# Point swaps in an antibody Fv modelled against a PEP-utilising enzyme mobile domain

The target is a PEP-utilising enzyme mobile domain-containing protein from Bacteria candidate phyla.

Target sequence: MQQIKGFAGSQGSVTDIARVLLDINEIGKFEAGNILVTVSTSPQWTPIMRLASAIVTDIGGSLSHAAIVSREFGIPAVVGTKKATKTIKDGQKITVDGSKGIVYLS

Starting Fv, with heavy (HC) and light (LC) chains each numbered sequentially: VH: QVQLQQPGAELVRPGASVKLSCKASGYTFTDYYMNWFKQRPDQGLEWIGRIYPYSLRTHYNQKFKDKAILTVDRSSSTAYMQLSSLTSEDSAVYYCTRVDAYKSAETPFEYWGQGTSVTVSS VL: DVVMTQTPLSLPVSLGDQASISCRSSQTLLQLLLMNHYHWYLQKPGQSPKLLIYKVSNRASGVPDRFSGSGSGTDFTLKISRVEAEDLGVYFCSQKVQFPFTFGGGTKLEIK

All structures and binding outcomes are computed predictions, not measurements.

## 1. Proline in place of HC Tyr52

HC Tyr52, in CDR-H2, packs against Asp16 and Ile17 on a target strand. In silico, the swap should lower affinity. Proline makes no stable contact, and HC Asp31 loses its salt bridge to target Lys93, while HC Ser55 and HC Ala101 lose packing. The aromatic ring probably both covers the strand and steadies neighbouring contacts.

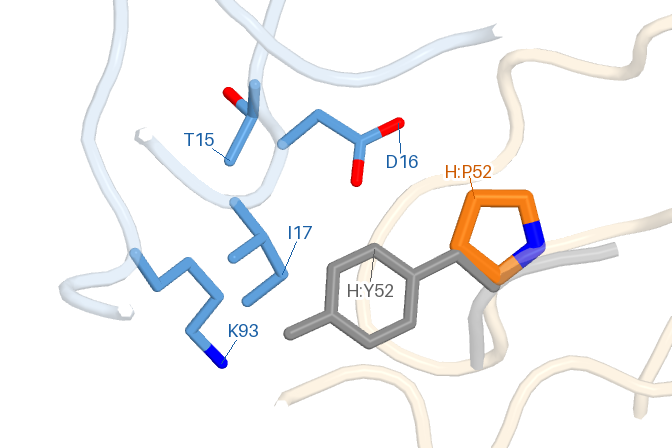
Proline in place of HC Tyr52 near target Thr15, Asp16, Ile17 and Lys93, with the old side chain gray, the new one orange and target residues blue. Here and below, any dashes link polar atoms that lie close in one sampled model; a bond that most other predictions lack is treated as absent in the text.

## 2. Tryptophan in place of HC Tyr54

HC Tyr54, also in CDR-H2, rests on target Thr15 and Lys93. With this swap, binding is predicted to fall sharply. The mutant cannot be placed reliably on the target, so its contacts offer no explanation. The starting design remains the working design.

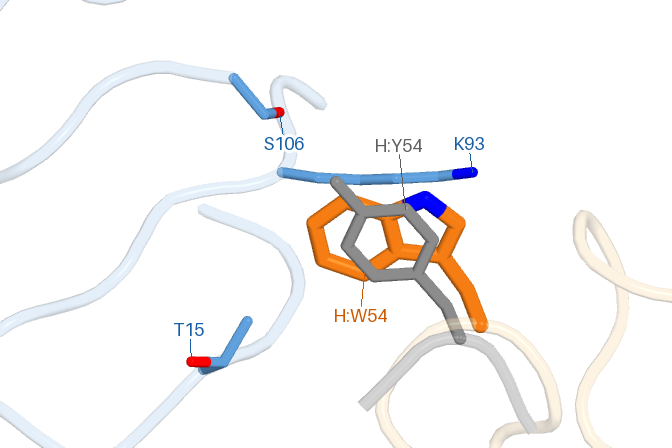
Tryptophan in place of HC Tyr54, with target Thr15, Lys93 and Ser106.

## 3. Glutamate in place of HC Tyr102

HC Tyr102, in CDR-H3, hydrogen-bonds through its backbone to target Arg19 and packs on target Gly91. Modelled in complex, the mutant appears to be a stronger binder, and it becomes the working design. Glutamate keeps both interactions, although LC Leu30 leaves target Pro47. A negative charge may suit the surroundings of target Arg19 and Lys93, but no new salt bridge confirms this.

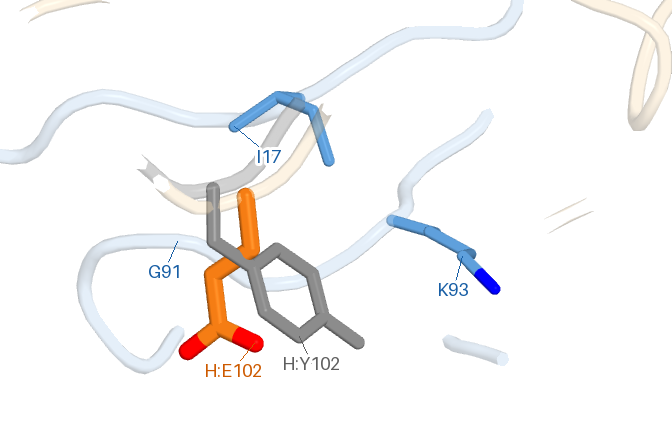
Glutamate in place of HC Tyr102, with target Ile17, Gly91 and Lys93.

## 4. Asparagine in place of HC Ser55

HC Ser55, in CDR-H2, packs on target Thr15 and hydrogen-bonds to its backbone. Built into the working design, the swap is predicted to loosen binding. Asparagine preserves these contacts and HC Tyr52 gains packing on target Lys93, but HC His59 loses its hydrogen bond to target Ser53. The longer side chain may nudge the loop out of position.

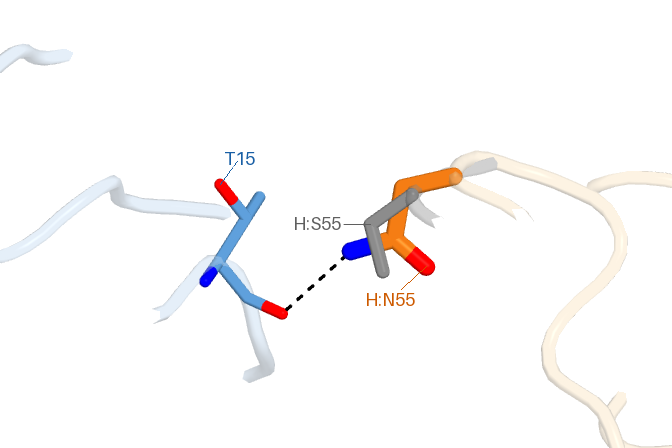
Asparagine in place of HC Ser55, beside target Thr15.

## 5. Leucine in place of HC Tyr33

HC Tyr33, in CDR-H1, both hydrogen-bonds to and packs against target Asp16. Per the model, binding moves steeply downward from the working design. Leucine has no lasting contact with the target, and new packing of LC Leu30 on target Pro47 and Leu51 does not compensate. A shorter, nonpolar side chain is probably unable to reach or satisfy the aspartate.

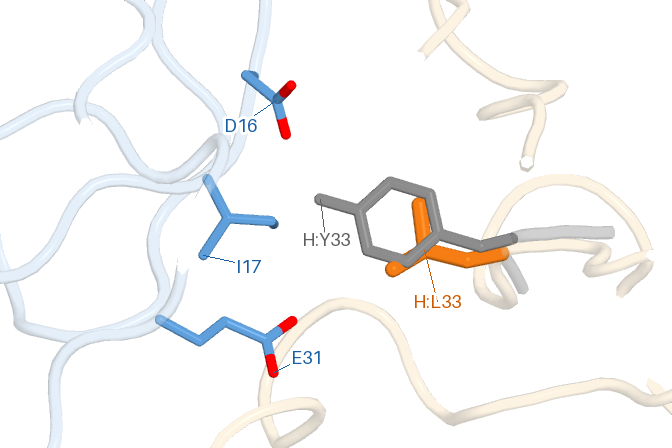
Leucine in place of HC Tyr33, with target Asp16, Ile17 and Glu31.

## 6. Phenylalanine in place of HC Tyr33

This swap keeps the ring that lies against target Asp16 but removes the hydroxyl. The mutant is expected to lose affinity relative to the working design. Phenylalanine only grazes target Asp16, Ile17 and Glu31, and the hydrogen bond is gone. Because the loss is smaller than with leucine, ring and hydroxyl both seem to contribute.

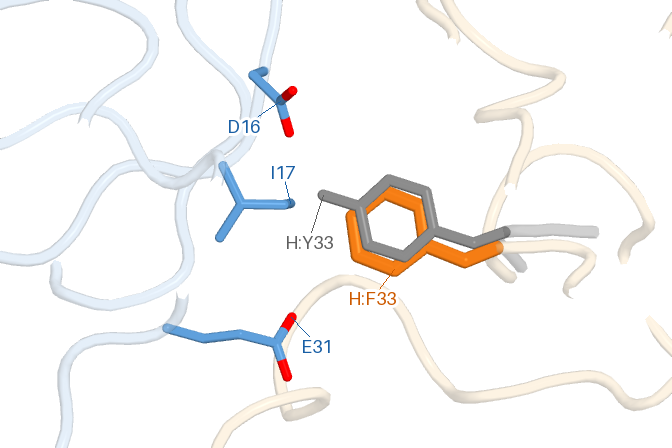
Phenylalanine in place of HC Tyr33, with target Asp16, Ile17 and Glu31.

## 7. Histidine in place of HC Tyr52

In the working design, HC Tyr52 packs on target Asp16. In silico, histidine here should reduce affinity. The Fv adopts a different pose, in which the histidine has no persistent partner on the target. Together with the proline mutant, this suggests that a smaller ring cannot supply the packing surface of tyrosine.

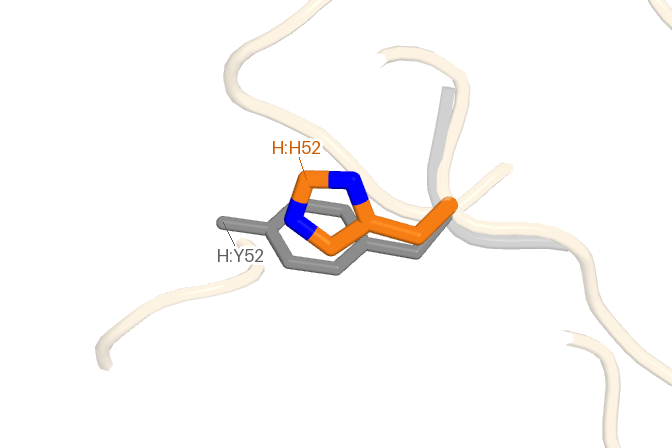
Histidine in place of HC Tyr52, with the earlier binder superposed on the mutant's pose and no target residue near enough to draw.

## 8. Leucine in place of HC Tyr54

HC Tyr54 spans target Thr15 and Lys93 in the working design. If leucine is introduced, binding is predicted to go down. The new side chain still packs on Lys93 but no longer on Thr15. A branched aliphatic group seems to fit this pair of strand residues less well than the flat tyrosine ring.

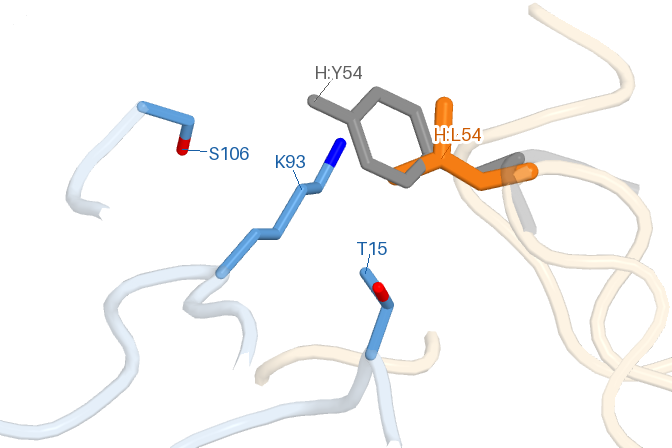
Leucine in place of HC Tyr54, with target Thr15, Lys93 and Ser106.

## 9. Arginine in place of HC Ala105

HC Ala105, in CDR-H3, packs on target Glu31 and forms a backbone hydrogen bond with it. In the modelled complex, the mutant looks like a weaker binder. Arginine retains those contacts and adds packing on target Lys29, but brings its positive charge close to target Arg19. LC Asn36 and LC His37 lose hydrogen bonds to the backbone of target Gly28 and Phe30, and LC Phe101 leaves Glu31. Charge repulsion and added bulk are both plausible causes.

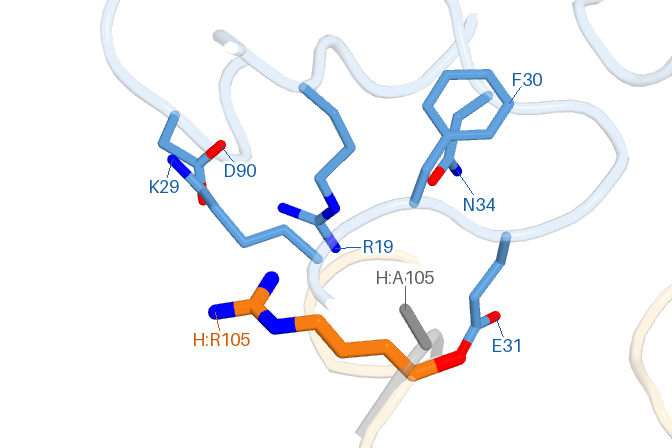
Arginine in place of HC Ala105, with target residues including Arg19, Lys29, Phe30 and Glu31.

## 10. Valine in place of HC Ala101

HC Ala101, in CDR-H3, sets its methyl group against target Ile17. Engineered into the working design, the swap is predicted to loosen binding greatly. No dependable pose emerges for the mutant. The space beside Ile17 may be too tight for anything larger than alanine, although there are no contacts to check this against.

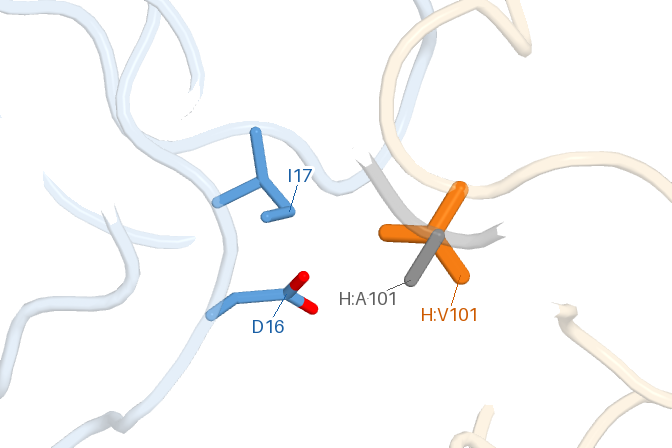
Valine in place of HC Ala101, with target Asp16 and Ile17.

## 11. Tryptophan in place of LC Phe99

LC Phe99, in CDR-L3, lies on Ala32 and Gly33 in a target loop. According to the model, binding moves downward after the swap. Tryptophan covers the same residues, so the contacts do not account for the decline. This small-residue surface may offer nothing further to a larger ring.

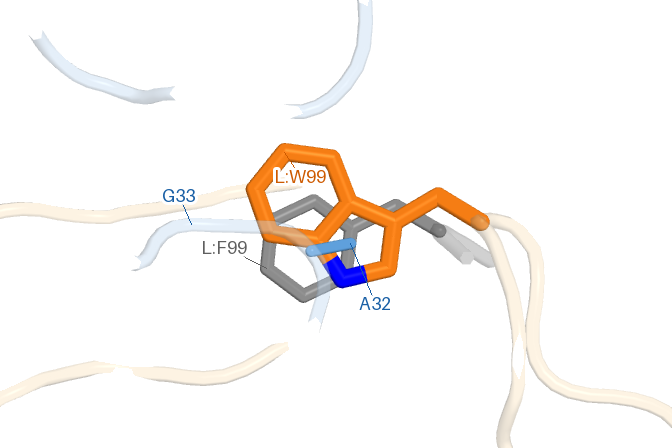
Tryptophan in place of LC Phe99, with target Ala32 and Gly33.

## 12. Tyrosine in place of LC Phe101

LC Phe101, also in CDR-L3, packs against target Glu31. After the swap, predicted affinity is about level with the working design, which keeps phenylalanine. Tyrosine trades the packing for a hydrogen bond to Glu31. That glutamate already has polar partners, and another may only repay the cost of taking the hydroxyl out of water.

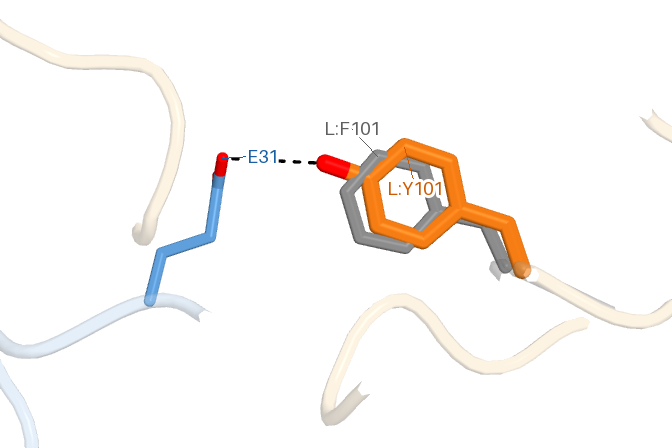
Tyrosine in place of LC Phe101, beside target Glu31.

## 13. Lysine in place of HC Ala101

This swap puts a long, charged side chain where alanine meets target Ile17. In silico, it should lower affinity substantially. Lysine finds no steady partner, HC Glu102 detaches from target Arg19 and Gly91, and HC His59 loses target Ser53. New packing by HC Tyr33, HC Tyr52 and HC Glu106 does not offset this. As with valine, lack of room is the likely reason.

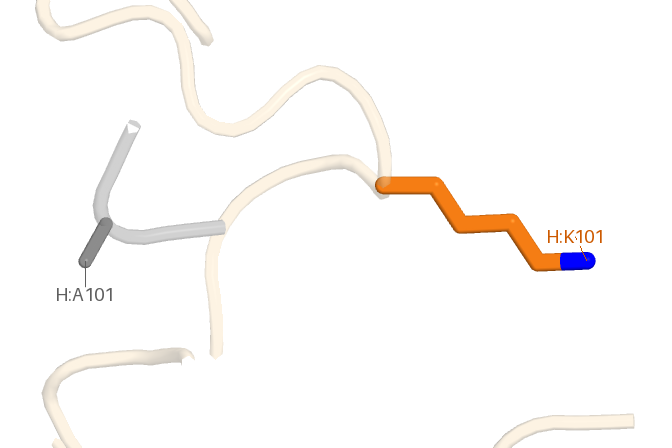
Lysine in place of HC Ala101, with the earlier binder superposed on the mutant's pose and no target residue near enough to draw.

## 14. Tryptophan in place of HC Tyr54, with HC Glu102

The swap from mutant 2 now enters the design carrying HC Glu102, where HC Tyr54 still packs on target Thr15 and Lys93. With it applied, binding is predicted to go down. This time a pose is obtained, and tryptophan touches both residues as well as target Ser106. The wider contact does not explain the loss, which may reflect a poorer fit of the larger ring.

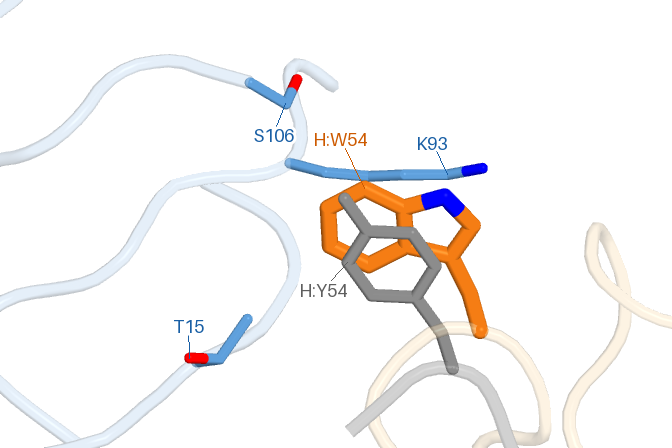
Tryptophan in place of HC Tyr54 in the HC Glu102 background, with target Thr15, Lys93 and Ser106.

## 15. Asparagine in place of HC Arg57

HC Arg57, in CDR-H2, packs on target Val14 and hydrogen-bonds to target Ser53. Modelled with the target, the mutant seems to bind more strongly, and it becomes the working design. Asparagine keeps both contacts and adds a hydrogen bond to target Asp16. The compact amide probably fits between these polar partners better than arginine does. The predicted gain comes despite HC Ala105, LC Asn36 and LC His37 losing hydrogen bonds to target Glu31, Gly28 and Phe30, respectively.

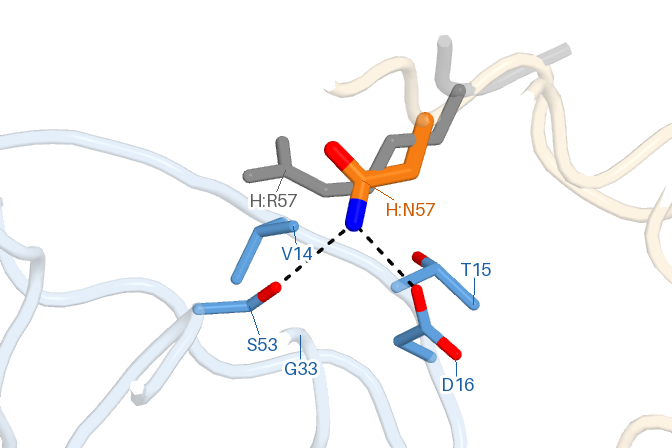
Asparagine in place of HC Arg57, with target residues including Val14, Asp16 and Ser53.

## 16. Glycine in place of HC Pro108

HC Pro108, in CDR-H3, has no regular contact with the target. Built into the working design, the swap is predicted to tighten binding, and it is carried forward. Glycine makes no stable contact either, and a backbone hydrogen bond between LC Val97 and target Ala32 disappears. The contacts therefore leave the gain unexplained, though a freer backbone may let CDR-H3 settle more favourably.

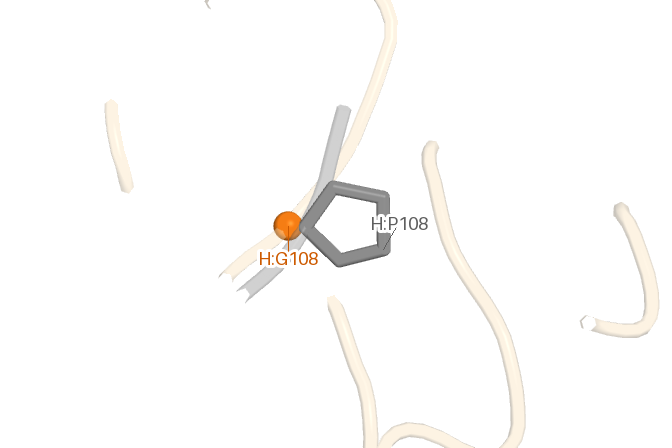
Glycine in place of HC Pro108, with no target residue near enough to draw.

## 17. Lysine in place of HC Tyr54

HC Tyr54 continues to pack on target Thr15 and Lys93. Per the model, the swap moves binding downward from the working design. Lysine keeps only the packing on Lys93, which HC Tyr52 now also touches. HC Asp31 loses its salt bridge to that residue, and HC Asn57 leaves target Val14. Like charges may add to the penalty, but neutral replacements also fare worse, so losing tyrosine's fit is probably the shared cause.

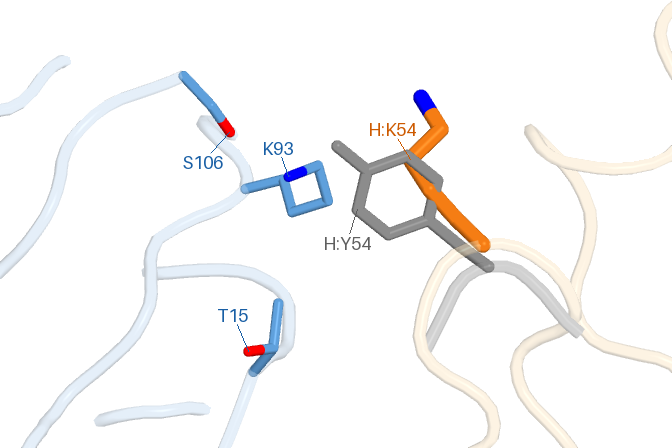
Lysine in place of HC Tyr54, with target Thr15, Lys93 and Ser106.

## Best design and what the predictions favor

The best design is mutant 16, which carries glutamate in place of HC Tyr102, asparagine in place of HC Arg57 and glycine in place of HC Pro108. Its interface is modelled with confidence, and it is predicted to bind far better than the starting Fv.

Final sequence: VH: QVQLQQPGAELVRPGASVKLSCKASGYTFTDYYMNWFKQRPDQGLEWIGRIYPYSLNTHYNQKFKDKAILTVDRSSSTAYMQLSSLTSEDSAVYYCTRVDAEKSAETGFEYWGQGTSVTVSS VL: DVVMTQTPLSLPVSLGDQASISCRSSQTLLQLLLMNHYHWYLQKPGQSPKLLIYKVSNRASGVPDRFSGSGSGTDFTLKISRVEAEDLGVYFCSQKVQFPFTFGGGTKLEIK

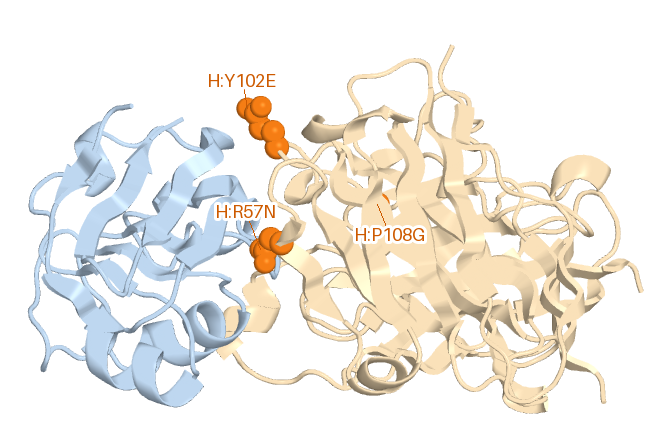
The whole final complex, with the target pale blue, the binder pale orange and the side chains that differ from the start as orange spheres.

Along the target strand from Val14 to Ile17, the predictions favor tyrosines at HC 33, 52 and 54: the first hydrogen-bonds to Asp16, the second covers Asp16 and Ile17, and the third spans Thr15 and Lys93. Around them, compact residues do best, with serine at HC 55, asparagine at HC 57 and alanine at HC 101. Glutamate is preferred to tyrosine at HC 102, near target Arg19, and glycine to proline at HC 108.

On the target loop from Glu31 to Gly33, the models favor alanine at HC 105 and phenylalanine at LC 99, and accept phenylalanine or tyrosine at LC 101. Salt bridges from HC Arg50 and LC Lys96 to target Glu31, and from HC Asp31 to target Lys93, persist in the final model, while hydrophobic CDR-L1 residues cover target Ile27, Pro47 and Leu51. None of these binder residues is swapped, so their importance is inferred from contacts alone.

The predictions argue against replacing the tyrosines along the strand, adding bulk beside target Ile17, enlarging rings to tryptophan, or placing positive charge near target Arg19 or Lys93.